The target is a DUF306 domain-containing protein from an unclassified Capnocytophaga, and the sequence shown may be just one domain of it.

Target sequence: MEILNQNIMKFKLFVLMLGMTLMQSCGNQLSKTSEEVLNGHWEATQIKGNAISDKVTPPTLDIDIEDHKISGNDSCNGYMGAIQKITDKDFLLGGVAGTLMYCEHIEVADAFNQALKEVATYKVEEGELHLFSQQGEKLLSFKKNDKQ

Starting minibinder: GPDFVFRSDKPPFPLDDGENNPMQLSDDTSFEAYVKDGKIVEVTYYEGDEPVRSAEPDEDGIIELR

Predicted complex (target, then binder):
Amino acid sequence: MEILNQNIMKFKLFVLMLGMTLMQSCGNQLSKTSEEVLNGHWEATQIKGNAISDKVTPPTLDIDIEDHKISGNDSCNGYMGAIQKITDKDFLLGGVAGTLMYCEHIEVADAFNQALKEVATYKVEEGELHLFSQQGEKLLSFKKNDKQ
Amino acid sequence: GPDFVFRSDKPPFPLDDGENNPMQLSDDTSFEAYVKDGKIVEVTYYEGDEPVRSAEPDEDGIIELR
Repeated sequence: MEILNQNIMKFKLFVLMLGMTLMQSCGNQLSKTSEEVLNGHWEATQIKGNAISDKVTPPTLDIDIEDHKISGNDSCNGYMGAIQKITDKDFLLGGVAGTLMYCEHIEVADAFNQALKEVATYKVEEGELHLFSQQGEKLLSFKKNDKQ
Repeated sequence: GPDFVFRSDKPPFPLDDGENNPMQLSDDTSFEAYVKDGKIVEVTYYEGDEPVRSAEPDEDGIIELR
């Protein structure tokens, strides 16, 4: 009775541990395809659904997956950020640092920076990059710039 | 400290030669890059006015502050 119960217990624990490890092996990766599409230079087209005034230089976003960083200009100041986590769906930043100059249309830079700090996920669609909050709000849209 | 990576020969945006390349991270924290001949030769992390940590490029030109 005891010997049989011990063998059944060991088998159930083994199956449970195998099931847990198998379930943990899925899904939190960045594909080579997504890396190739994301890497490079992007030019902003919208901030929280609003088109960017043609009187300002659009904000830019350079993505460097190898160095786990972003950089660019927010229309006024240079900035950089560390990528904390990036997968085929997630885009989490660790922090964003930049210069502190004033310019005539600083409200665009302020809106871009506020949106950038809320980013949690992304989608890429035919040369367009869209960044979203954790709640699914579209924060920023970009087009791939063929000229660097 | 924050996990930022700099490359000596690849600044994140145009920087000026010399010591005055501050980059604000938060109200109380910042980086300052020292640039010579267009290359970053040192980055210092500050809390307020206090230099907390500095790094220079390694043999591959990589500057890590942790």

Every structure and every verdict on binding here came from computation, with no experimental measurement behind it.

The first round swapped K10E in the binder and was predicted to leave binding about the same. K10, in a loop, had formed a salt bridge with the target's D64, whereas E10 only grazed the target's K69. Reversing the charge at no clear cost suggested that this bridge contributed little. The starting design remained the reference, the best design so far and the basis for the next swaps.

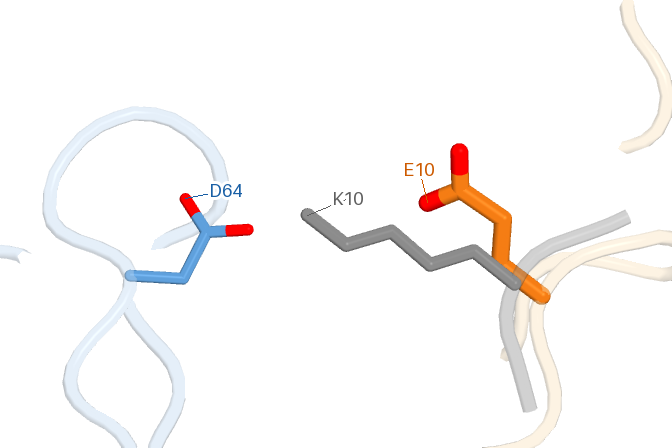
The K10E swap near the target's D64, with the old side chain in gray, the new one in orange and target residues in blue. Throughout, dashed lines are the polar contacts of just the one model drawn; the discussion ignores those that don't recur across predictions.

Round 2 combined V5T and K10F, which were expected to hurt binding badly. The variant had no reliable placement on the target. V5, in the binder's first strand, had lightly touched the target's K69 and M80. Threonine made that spot more polar, while phenylalanine replaced the charge facing the target's D64 with an oily ring. Either could have been responsible, and both were dropped.

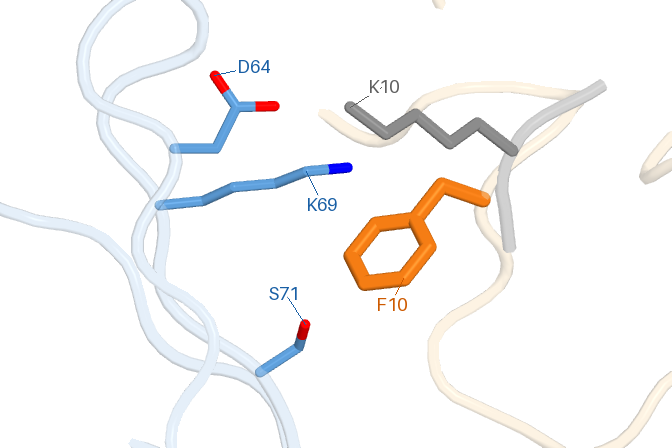
K10F overlaid on the reference pose, with the target's D64, K69 and S71.

F6M and L25I, tried in round 3, were predicted to impair binding severely. The binder's F6 had rested against the target's M80, and L25, in the second strand, had lain along the target's G95, V96 and A97. No dependable complex emerged with the new side chains. Both were still hydrophobic, so shape may have mattered: methionine lacks a flat ring, and isoleucine branches closer to the backbone than leucine. The reference stood.

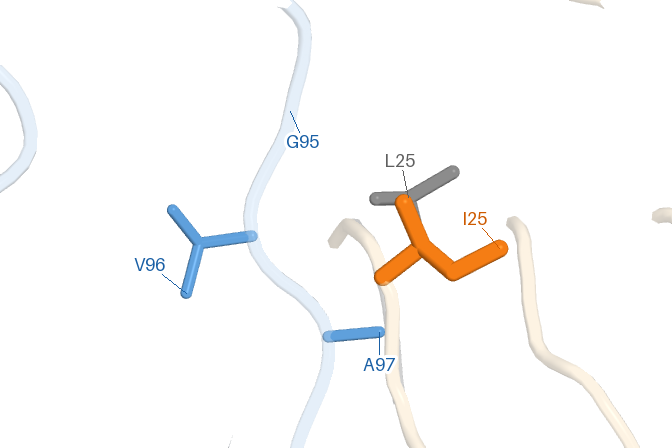
L25I overlaid on the reference pose, beside the target's G95, V96 and A97.

Round 4 made the swaps F4L and F6Y, and the expected harm was large. The binder's F4 had covered the target's M80, G81 and G95, with F6 also leaning on M80. Glycines leave backbone exposed for a flat ring to lie on, which leucine might do less well, and tyrosine added a polar group at position 6. With no trustworthy pose to inspect, these remained guesses, and neither swap was kept.

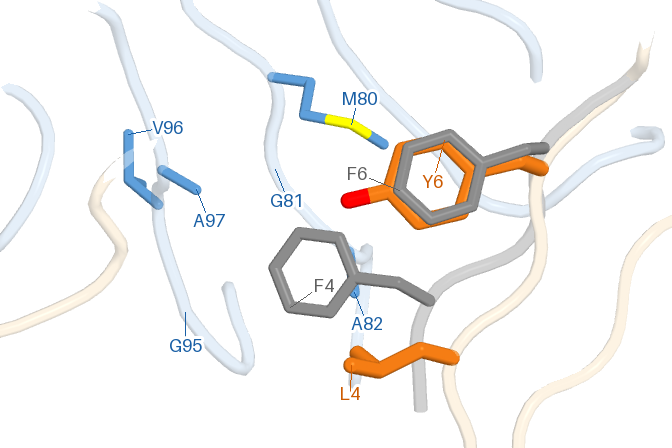
F4L and F6Y overlaid on the reference pose, with the target's M80 to A82 and G95 to A97.

In round 5, P2L, F4Y, D17E and N20P together were predicted to improve binding. The binder's Y4 kept the old ring's contacts with the target's M80, G81 and G95, reached A82 as well, and formed a hydrogen bond to the backbone of G95. The binder's M23 also gained contact with the target's A97. The swapped loop positions 2, 17 and 20 made no consistent contact before or after. Tyrosine was thus the likeliest contributor, though this round could not single it out. All four swaps entered the new reference.

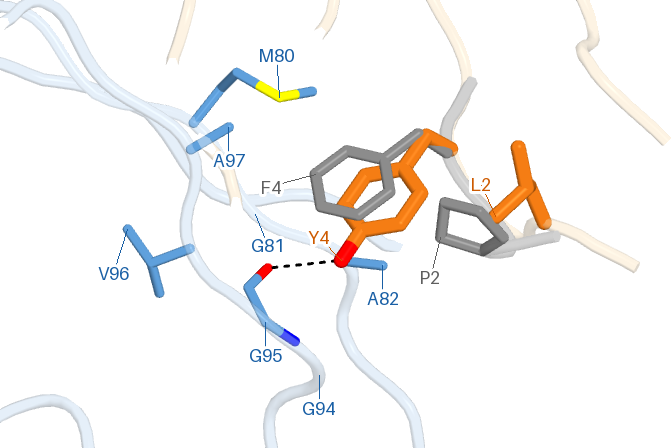
F4Y and P2L, shown with the target's M80 to A82 and G94 to A97.

Q24I stood alone in round 6 and was expected to hurt a great deal. Q24, in the binder's second strand, had shared a backbone-to-backbone hydrogen bond with the target's G98 and lain against L100. The variant could not be placed with confidence. Isoleucine has the same backbone groups and generally suits strands, so the old contacts did not fully explain the loss, although its branched shape may have crowded this close approach. Q24 stayed.

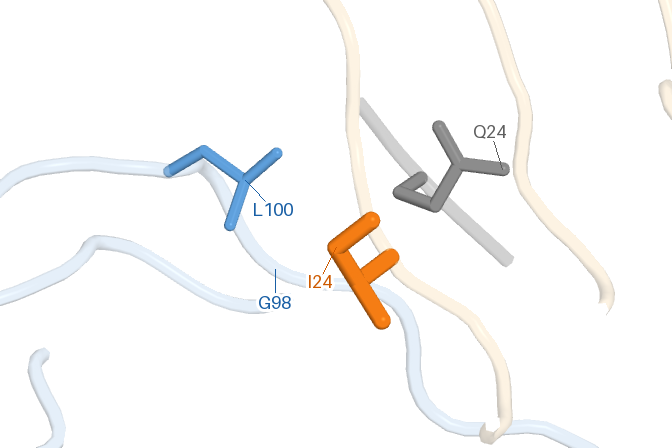
Q24I next to the target's G98 and L100.

Round 7 paired F13Y with Q24D, and the prediction was for much poorer binding, with no convincing complex. The binder's F13 had reached from a loop to the target's G78, Y79 and T99, where an added hydroxyl might have lacked room or a partner. Aspartate at position 24 put a short, charged side chain where glutamine had met the target's oily L100. Like isoleucine, it had less reach than glutamine, but its share of the loss was unknown. The pair was discarded.

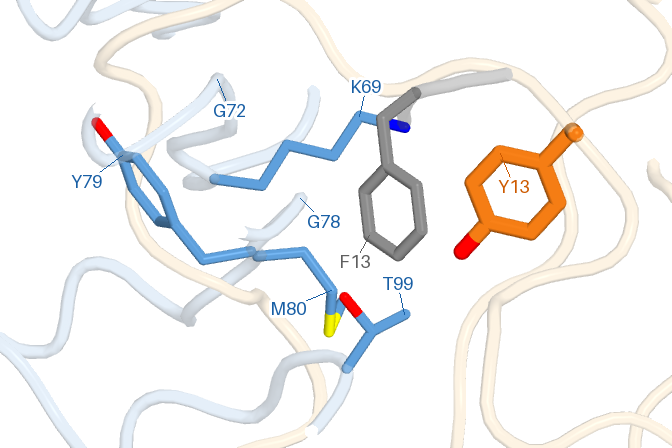
F13Y overlaid on the reference pose, among target residues including G78, Y79, M80 and T99.

The swaps of round 8, D3R and R7K, were expected to help. In the reference, R7 had formed salt bridges with the target's E66 and D67, whereas K7 paired with D64 and D67. Position 3 had only brushed the target's A82, and as arginine it brushed D67 too. The binder's L2, meanwhile, settled against the target's A82, Q84 and G94. Trading a negative charge for a positive one near an acidic patch plausibly helped, but so might the lysine's new pairing. Both swaps were carried forward.

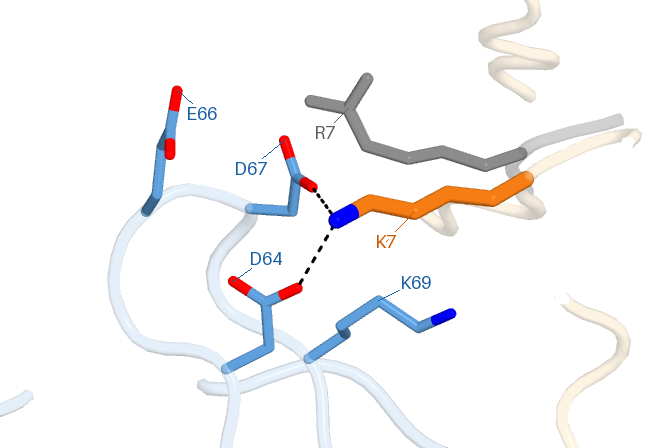
R7K with the target's D64, E66, D67 and K69.

Round 9 tried R3L, which was predicted to impair binding sharply. Leucine kept a faint contact with the target's A82 but none with D67, and the neighboring binder residue L2 lost its packing against the target's A82, Q84 and G94. Although R3 itself had touched the target so lightly, it seemed to help position the start of the binder chain, perhaps through attraction to the target's D67. The arginine was retained.

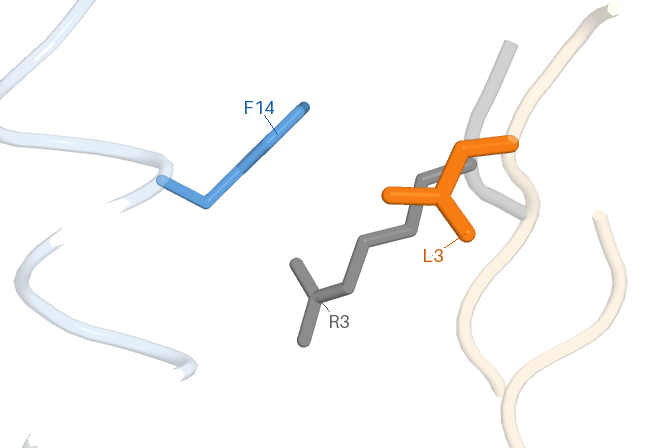
R3L with the earlier binder overlaid on the new pose, and the target's F14 drawn.

Y4E, M23T, L25M and F31W made up round 10, and a steep drop in binding was predicted. Glutamate replaced the ring lying over the target's M80 to A82 and G95 with a charge. The other swaps reshaped the binder's hydrophobic cover for the target's G95 to G98, where M23, L25 and the third strand's F31 had all met A97. No credible pose remained to show which change mattered most, and the reference was unchanged.

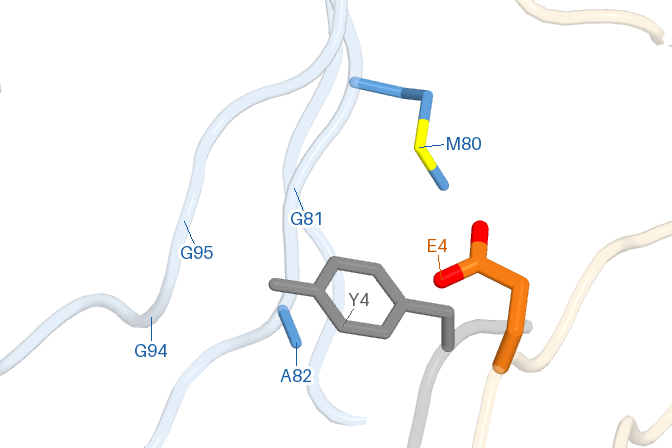
Y4E overlaid on the reference pose, with the target's M80, G81, A82, G94 and G95.

Round 11 returned to K10E, which on this reference was expected to help. K10 had by then lost its salt bridge, with the binder's K7 pairing with the target's D64, and E10 made no lasting contact either. Elsewhere, the binder's K7 gained packing against the target's K69, and its F31 against the target's M80. The benefit therefore looked indirect, and the contacts did not reveal its cause. A swap that had been neutral in round 1 was worth keeping in these new surroundings, and it joined the reference.

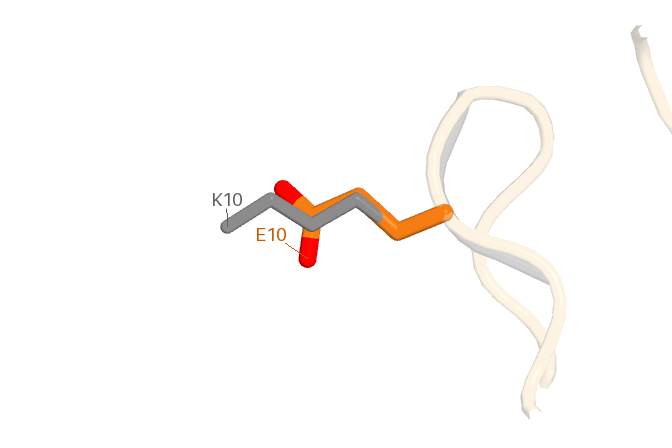
K10E, with no target residue near enough to be drawn.

The reversal Y4F, in round 12, was predicted to impair binding. Phenylalanine still covered the target's M80, G81, A82 and G95, but the hydrogen bond to the G95 backbone disappeared. The binder's L2 also lost touch with the target's Q84, as did its F31 with the target's M80. Since only a hydroxyl had been removed, this comparison isolated its value and supported the reading of round 5: the ring supplied packing, and the hydroxyl probably fixed it in place. Y4 stayed.

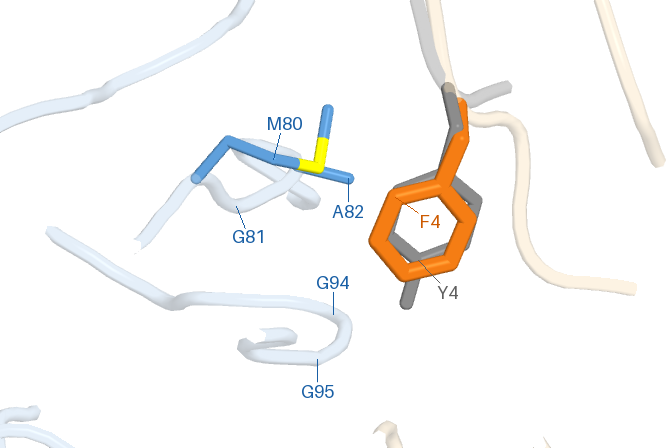
Y4F beside the target's M80, G81, A82, G94 and G95.

In round 13, F6L was expected to hurt heavily, and the variant found no reliable binding position. The binder's F6 had packed only against the target's M80, yet another hydrophobic residue could not stand in for it. Aromatic rings associate favorably with methionine's sulfur, and leucine offered neither that interaction nor as broad a surface, which may explain the loss. The swap was dropped.

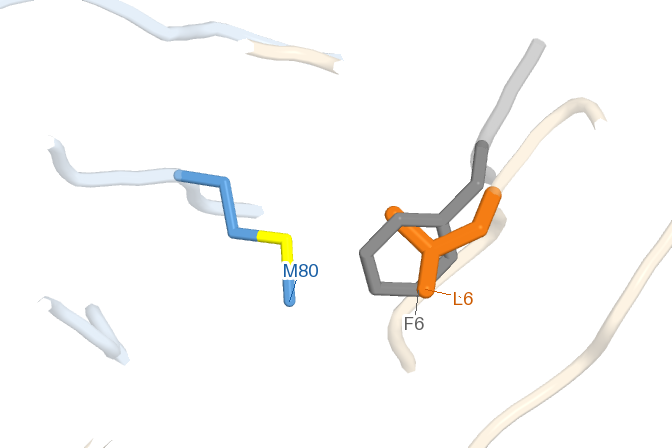
F6L next to the target's M80.

Round 14 tested F6W, for which far weaker binding was predicted. Tryptophan still lay against the target's M80, and the binder's F13 now reached that residue too. However, the binder's V5 lost its packing with the target's D67 and K69, and its K7 no longer lay against K69. The larger ring seemed to have displaced its neighbors in the strand. Taken with the leucine result, this suggested that position 6 needed phenylalanine's particular size and shape, so F6 remained.

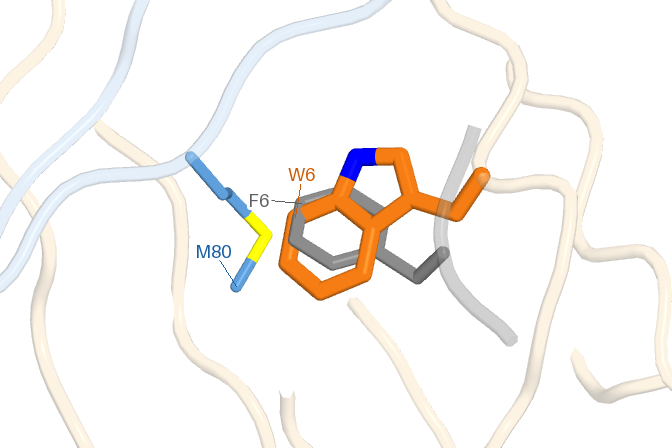
F6W and the target's M80, with the earlier binder overlaid on the new pose.

V5W followed in round 15 and was predicted to impair binding greatly. In the reference, the binder's V5 had nestled against the target's D67 and K69, while the variant gave no dependable complex. A compact side chain that favors strands seemed to suit this spot, and tryptophan was probably too bulky for it. Valine was kept.

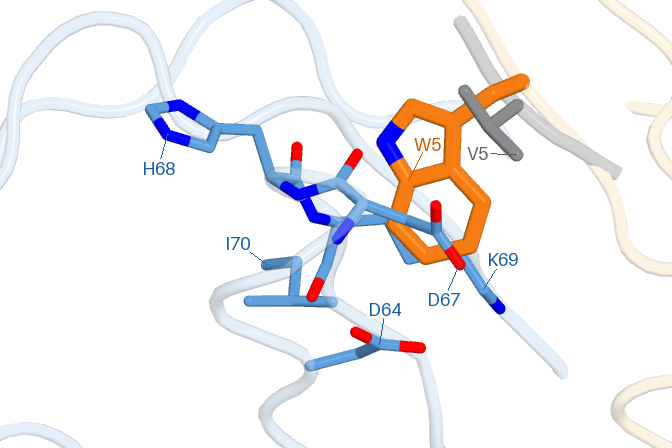
V5W overlaid on the reference pose, with the target's D64 and D67 to I70.

Round 16 brought K7L, P12V, P22M and L25K, which were expected to do serious harm. Leucine could not form K7's salt bridges with the target's D64 and D67, and lysine put a charge where L25 had covered the target's nonpolar G95 to A97. The binder also lost two stiffening prolines: P12, which had rested on the target's M80, and P22, which had skimmed G98 and T99. No confident placement resulted, the causes could not be separated, and none of the swaps was kept.

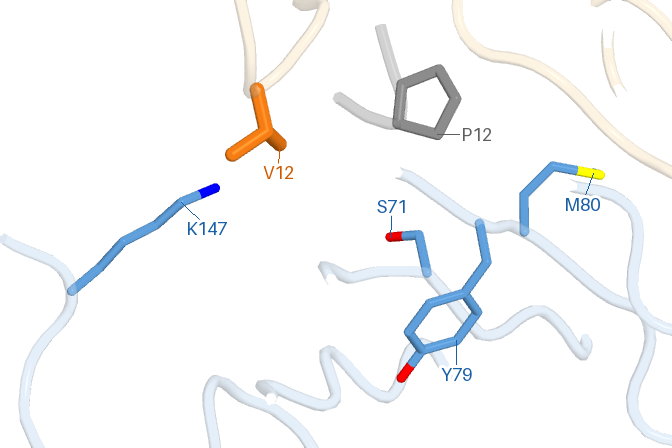
P12V overlaid on the reference pose, near the target's S71, Y79, M80 and K147.

With F6N, K7Y, F13T and M23Y in round 17, binding was predicted to be much worse, and the pose was unresolved. Small polar residues replaced the binder rings that had met the target's M80 and its G78, Y79 and T99. Tyrosine removed the positive charge facing the target's D64 and D67, and another tyrosine replaced the flexible methionine over A97 and G98. The earlier single swaps made position 6 a suspect, but any of these could have contributed. The reference held.

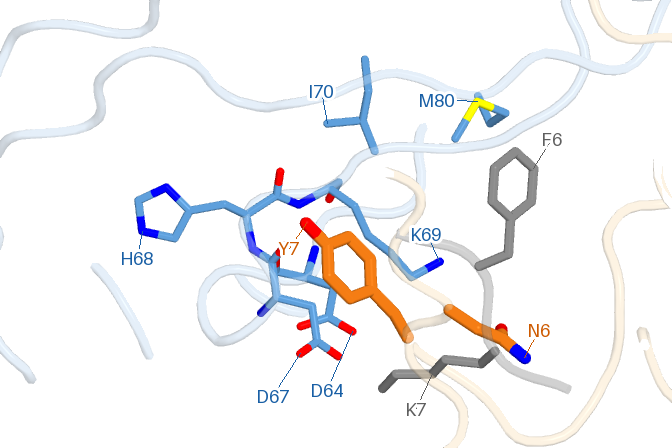
K7Y and F6N overlaid on the reference pose, with target residues including D64, D67, K69 and M80.

The best design overall was the reference set in round 11, carrying P2L, D3R, F4Y, R7K, K10E, D17E and N20P. It was predicted to bind far better than the starting design, with a confidently modelled interface.

Final minibinder: GLRYVFKSDEPPFPLDEGEPNPMQLSDDTSFEAYVKDGKIVEVTYYEGDEPVRSAEPDEDGIIELR

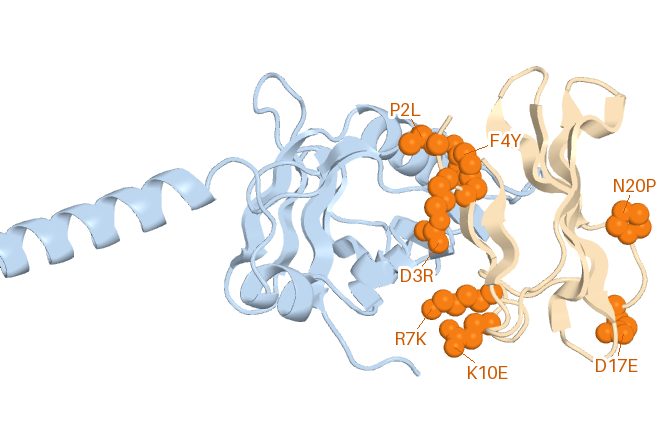
The whole final complex, with the target in pale blue, the binder in pale orange and side chains that differ from the start as orange spheres.

For this target, the predictions favored close-fitting hydrophobic cover around its M80 and glycine-rich surroundings. That meant tyrosine at binder position 4, hydrogen bonded to the target's G95 backbone, and phenylalanine at position 6, with neither leucine nor tryptophan in its place. The binder's P12, F13, M23, L25 and F31 extended the cover, though they were only ever changed alongside other residues. Q24 was preferred where the binder's backbone paired with the target's G98.

At the target's acidic edge, the predictions favored a compact V5 between positive residues: K7 bridging to the target's D64 and D67, and R3, which in the final model hydrogen bonded to the D67 backbone and appeared to help seat L2 against the target's Q84 and G94. Position 10 needed no positive charge. The changes to avoid were added bulk at binder positions 5 and 6, loss of the hydroxyl at 4, leucine at 3, isoleucine at 24 and, less certainly, charges within the hydrophobic cover.